The target was a DUF1659 domain-containing protein from Clostridia.

Target sequence: MAVTESSKVSVLRLKFAVGETSGGDIKYKRKDIKNVKADATKEDVYAVGKALSDLLETKADVIAKVDEADLEKSM

Starting antibody Fv, with VH and VL each numbered sequentially: VH: EVKLEESGGGLVQPGGSMKLSCAASGFTFSNLNVDWVRQSPEKGLEWVAEIEGKRYKYAIHYAESVKGRFTVSRDDSKSSVYLQMNSLRAEDTGIYYCSGNAQKYWGQGTLVTVSA VL: QVVLTQSPGIMSASPGEKVTITCSASSSVVLVYWFQQKPGTSPKLWIYSVIFLMSGVPARFRGSGSGTSYSLTISRMEAEDAATYYCQQNKNNLRTFGGGTKLEIK

Every structure and binding outcome described here was computed rather than measured.

The first step, VH Asn33→Asp, seemed to disfavor predicted complex formation relative to the starting design. The asparagine had formed a hydrogen bond with target Asp54, whereas the variant could not be placed reliably. Putting one carboxylate beside another plausibly introduced repulsion, and the asparagine stayed.

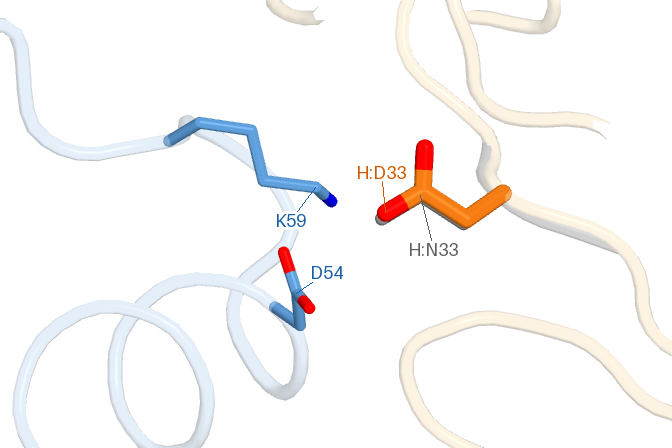
VH Asn33→Asp overlaid on the earlier pose, with the old side chain gray, the new one orange, and target Asp54 and Lys59 blue. Dashes in these pictures mark polar contacts in a single prediction; the discussion ignores those that don't recur across predictions.

Next, VH Asn33→Asp was paired with VH Tyr56→Phe, which, according to the model, likely diminished binding. The tyrosine had rested against target Lys50 and Lys59 and hydrogen-bonded to Ser53. Phenylalanine lacks that hydroxyl, but no dependable pose emerged, and since the aspartate was unfavorable alone, the phenylalanine's effect remained unknown.

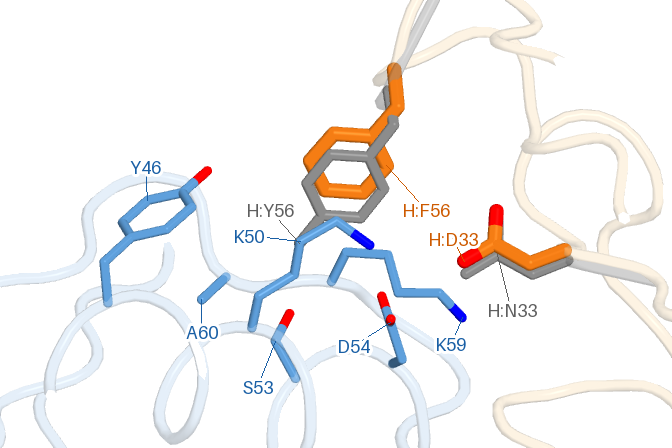
VH Asn33→Asp and Tyr56→Phe overlaid on the earlier pose, near target Lys50, Ser53, Asp54 and Lys59.

The variant with VH Glu52→Arg and VL Tyr48→Trp was predicted to be a weaker binder than the start. The glutamate had made a salt bridge with target Lys50, despite lying near Asp54, and the tyrosine had contacted target Leu52 and Leu55. Charge reversal or a bulkier ring could have been responsible, but the variant's placement was too uncertain to say.

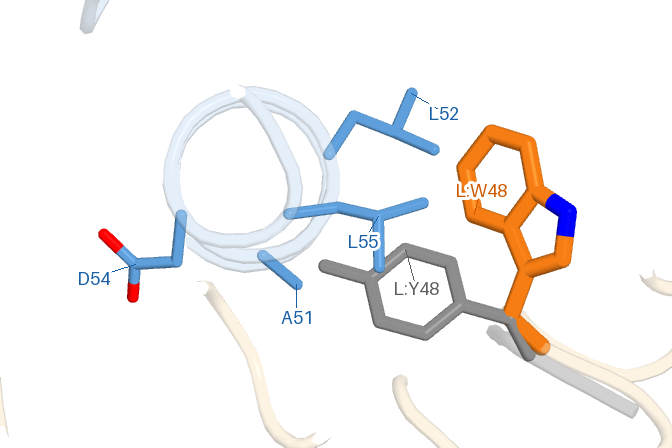
VL Tyr48→Trp overlaid on the earlier pose, near target Ala51, Leu52, Asp54 and Leu55.

VH Phe27→Leu appeared to have little effect on modelled binding and was not kept. Both side chains only grazed target Glu57. Neighboring VH Thr28 lost its backbone hydrogen bond to that glutamate, suggesting that the bond mattered little.

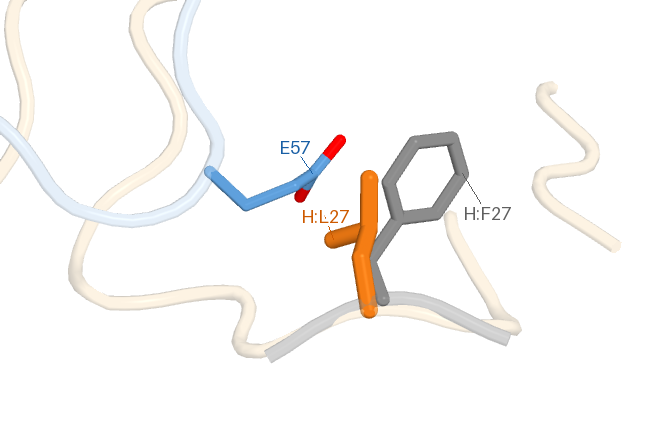
VH Phe27→Leu beside target Glu57.

With VL Tyr48→Glu, affinity was expected to fall. This framework tyrosine had lain against target Leu52 and Leu55, and the variant yielded no trustworthy pose. A charged group is costly to strip of water, which probably made it a poor partner for the leucines.

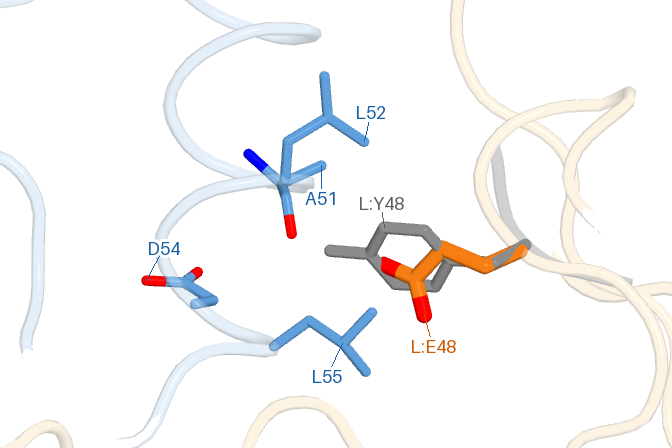
VL Tyr48→Glu overlaid on the earlier pose, near target Ala51, Leu52, Asp54 and Leu55.

VH Arg55→Ala seemed to leave predicted complex formation about unchanged. The arginine had leaned on target Lys59 and Asp61 and hydrogen-bonded to the backbone of Ala60 and Asp61. The alanine variant's pose was uncertain, so contacts could not explain this tolerance. The starting design remained the best design so far.

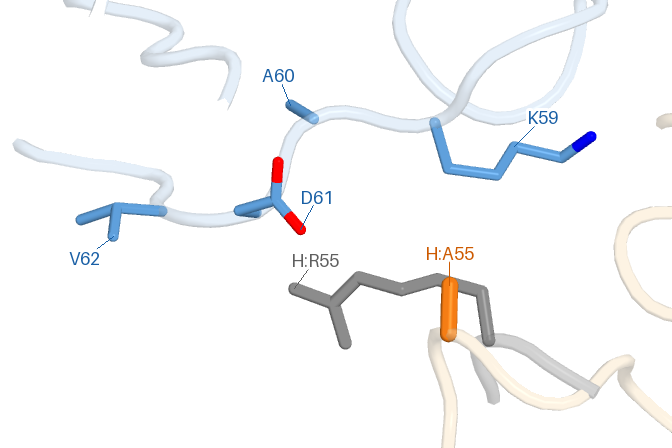
VH Arg55→Ala with target Lys59, Ala60, Asp61 and Val62.

Going by the model, VL Ser49→Val likely enhanced binding by a large margin. The serine, in CDR-L2, had only brushed target Ala51 and Leu52, while valine settled against Leu52. Exchanging a small polar side chain for a branched hydrophobic one probably covered this nonpolar part of the helix better. The gain came even though VH Thr28, Asn31 and Arg55 lost hydrogen bonds to target Glu57, Lys59 and Asp61, respectively. The valine was carried forward.

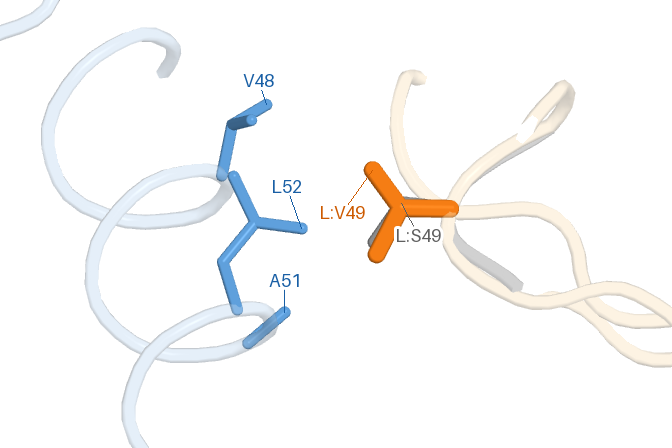
VL Ser49→Val with target Val48, Ala51 and Leu52.

Adding VH Thr28→Ser and VH Asn101→Gln gave a stronger predicted binder than the best design so far. The threonine had no stable contact by then, and serine merely skimmed target Glu57. In CDR-H3, the asparagine had hydrogen-bonded to target Lys59; glutamine instead bonded to the backbone of target Leu55 and lay against Leu55, Leu56 and Glu57. Its extra reach may have helped, but neither substitution was tested alone. Both were kept.

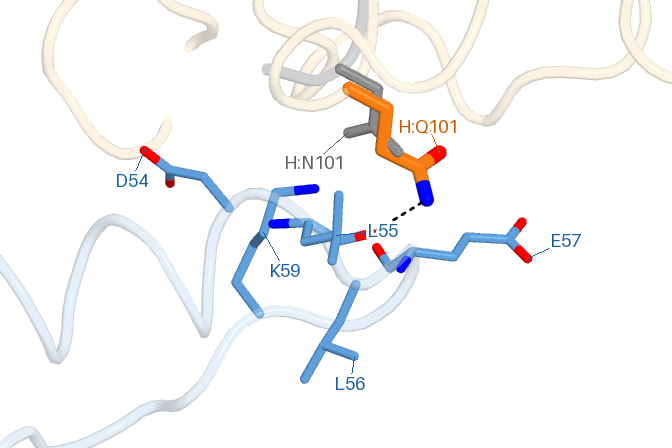
VH Asn101→Gln with target Leu55, Leu56, Glu57 and Lys59.

VL Tyr48→His appeared to make little difference to computed binding. Histidine kept the contact with target Leu55, gave up Leu52 and added a hydrogen bond to the backbone of Ala51. The new bond may have offset the lost packing, and tyrosine was retained.

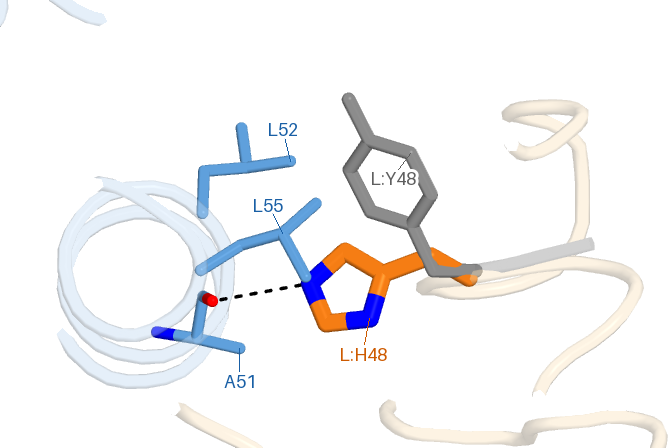
VL Tyr48→His with target Ala51, Leu52 and Leu55.

With VH Ala102→Pro and VL Tyr48→Phe, predicted affinity fell sharply. The alanine had touched target Asp54 and Leu55, but proline reached only Asp54. Phenylalanine preserved the contacts with target Leu52 and Leu55 and added Ala51. Elsewhere, VH Tyr56 gained packing and a hydrogen bond with target Asp54, while VH Gln101 lost target Leu56. Proline's rigid backbone might have disturbed CDR-H3, though the step did not separate the substitutions. Both were dropped.

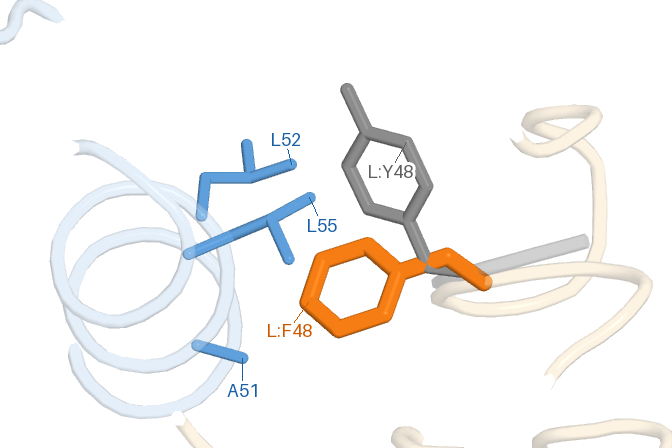
VL Tyr48→Phe with target Ala51, Leu52 and Leu55.

The model indicated that VH Leu32→Asn likely enhanced binding. The leucine, in CDR-H1, had made no lasting target contact, whereas asparagine hydrogen-bonded to target Lys59. An amide oxygen suits a lysine's amino group, and this apparently outweighed the loss of a salt bridge from VH Arg55 to target Asp61 and of VH Gln101's packing against target Leu55 and Leu56. The asparagine joined the best design so far.

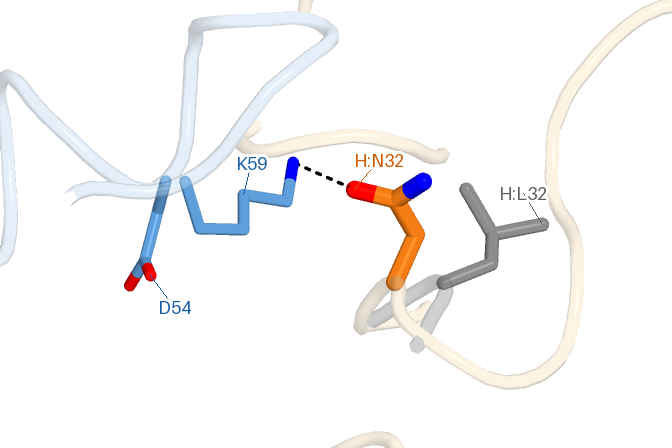
VH Leu32→Asn with target Asp54 and Lys59.

The VH Ser28→Tyr variant was predicted to be about as good a binder. Neither residue engaged the target consistently, so the large ring seemingly found nothing to hold. Serine stayed.

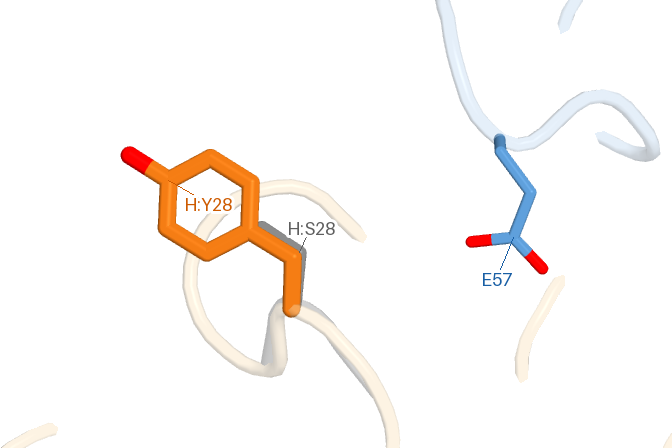
VH Ser28→Tyr with target Glu57.

Together, VL Tyr33→Leu and VL Tyr48→Arg appeared to impair modelled binding. The leucine lost a faint contact with target Ala51, and the arginine held target Leu55 but not Leu52. VH Lys104 and VL Met54 also came away from target Leu55, although VH Gln101 regained it. Poorer coverage of the target's leucines was a plausible cause, but neither substitution could be singled out, and neither was kept.

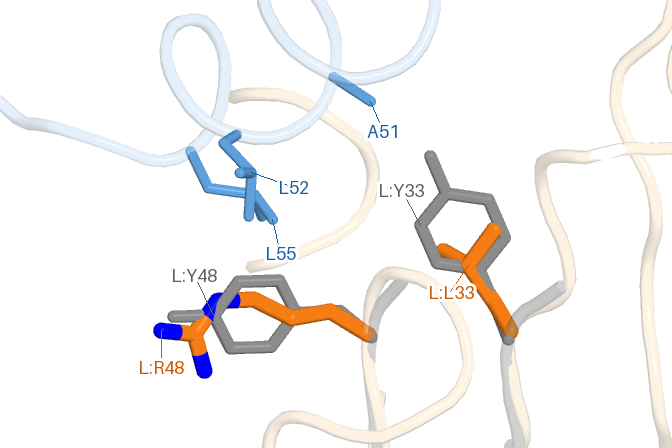
VL Tyr33→Leu and Tyr48→Arg with target Ala51, Leu52 and Leu55.

With VH Ser28→Asn, affinity was expected to hold steady. Like the serine, the asparagine found no regular partner on the target for its polar group, and it was not adopted.

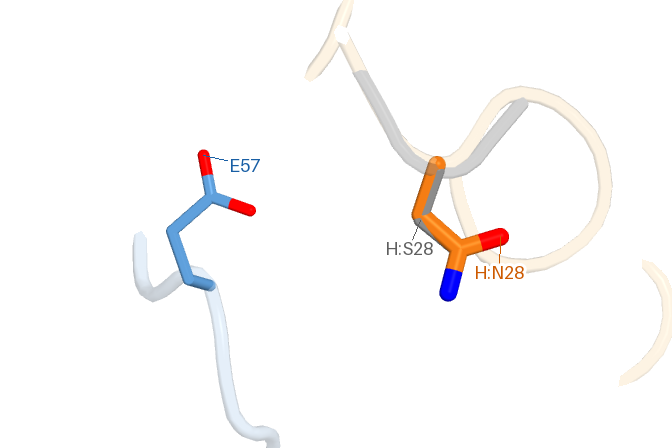
VH Ser28→Asn with target Glu57.

Relative to the best design so far, VH Tyr56→Trp seemed to leave computed complex formation unaffected. Both rings lay against target Lys50. An aromatic face can cover a lysine's hydrocarbon stem, and the tyrosine, which stayed, was apparently large enough.

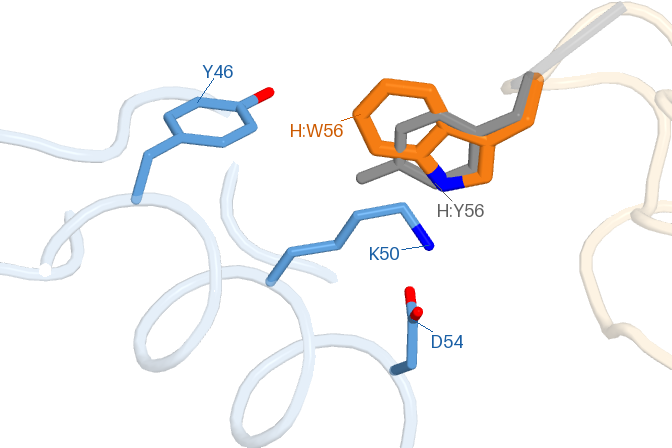
VH Tyr56→Trp with target Tyr46, Lys50 and Asp54.

By the model's account, VL Leu31→Asp likely diminished binding. The leucine had nestled among target Ala47, Val48 and Ala51, while aspartate scarcely reached the alanines. A short, charged side chain probably suited this nonpolar helical surface poorly. Renewed packing of VH Gln101 against target Leu55 did not compensate, and leucine was retained.

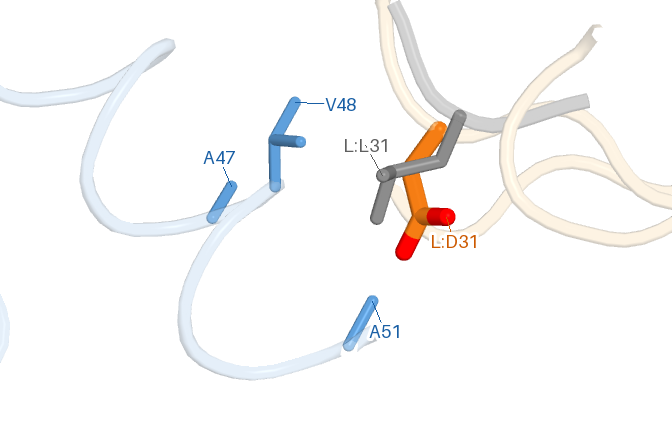
VL Leu31→Asp with target Ala47, Val48 and Ala51.

The VL Val30→Ile variant was modelled as a roughly equal binder. Valine had contacted target Asp44 and Val48, isoleucine met only Asp44, and VH Lys104 lost its contact with target Leu55. The extra carbon brought no evident benefit, so valine remained.

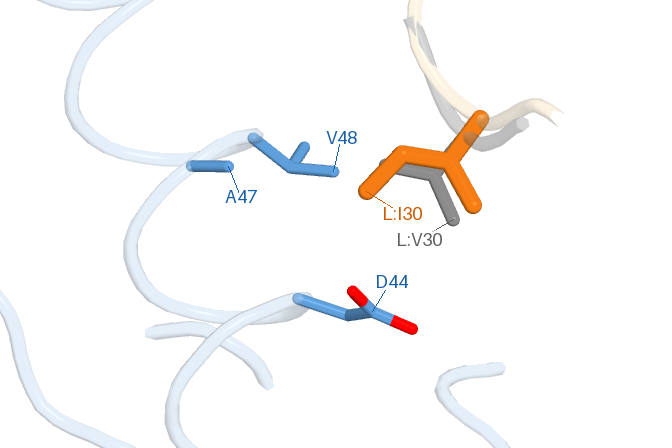
VL Val30→Ile with target Asp44, Ala47 and Val48.

VH Ser28→Asp with VH Asn31→Ser appeared to have no real effect on predicted binding. VH position 28 still lacked a stable contact, and serine at VH 31 grazed target Lys59 as asparagine had. VH Arg55 lost its hydrogen bond to the backbone of target Ala60 at no apparent net cost. The pair was not kept.

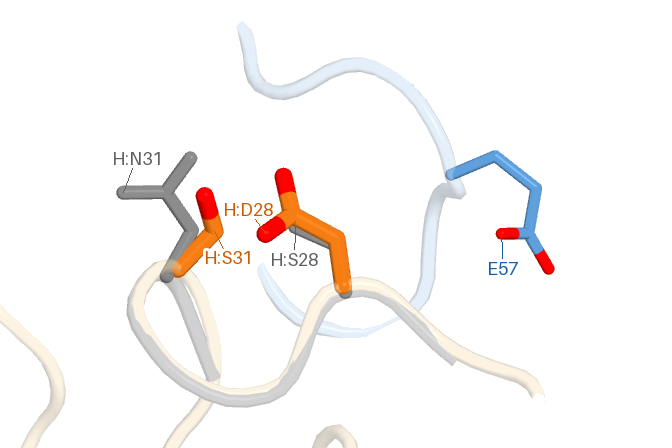
VH Ser28→Asp and Asn31→Ser with target Glu57.

The best design overall carried VL Ser49→Val with VH Thr28→Ser, Leu32→Asn and Asn101→Gln. It was predicted to bind far better than the start, with a confidently modelled interface.

Final sequence: VH: EVKLEESGGGLVQPGGSMKLSCAASGFSFSNNNVDWVRQSPEKGLEWVAEIEGKRYKYAIHYAESVKGRFTVSRDDSKSSVYLQMNSLRAEDTGIYYCSGQAQKYWGQGTLVTVSA VL: QVVLTQSPGIMSASPGEKVTITCSASSSVVLVYWFQQKPGTSPKLWIYVVIFLMSGVPARFRGSGSGTSYSLTISRMEAEDAATYYCQQNKNNLRTFGGGTKLEIK

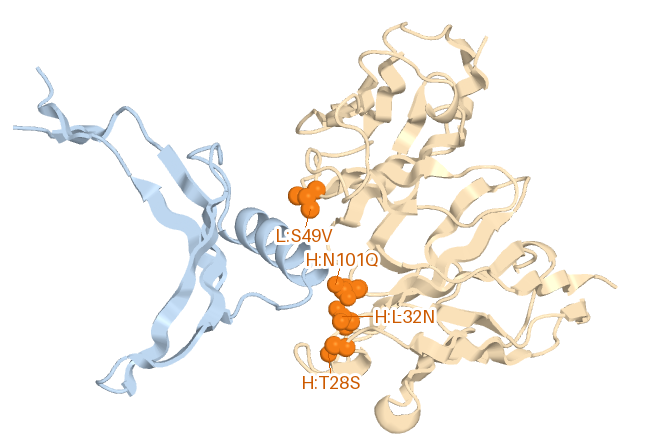
The whole final complex, with the target pale blue, the binder pale orange and side chains that differ from the start as orange spheres.

Above all, the predictions favored hydrophobic cover for the target's helical patch of Ala47, Val48, Ala51, Leu52 and Leu55. That meant aliphatic side chains at VL 30, 31 and 49, and tyrosine or histidine at VL 48. VL Phe52 extended the cover across target Ile33 and Leu52, while VL Met54, VH Ala102 and VH Lys104 gathered around target Leu55.

Around that patch, they favored matched polar partners: VH Asn32 for target Lys59, VH Glu52 for target Lys50 and VH Gln101 for the backbone of target Leu55, although the latter two positions were never changed alone. Tyrosine or tryptophan served at VH 56 against target Lys50, and VH 27, 28, 31 and 55 tolerated the changes tried.

They disfavored acidic residues at VL 31 and 48, facing nonpolar surface, and at VH 33, beside target Asp54. Proline at VH 102 and arginine at VH 52 or VL 48 also warranted caution, though each was seen only alongside another substitution.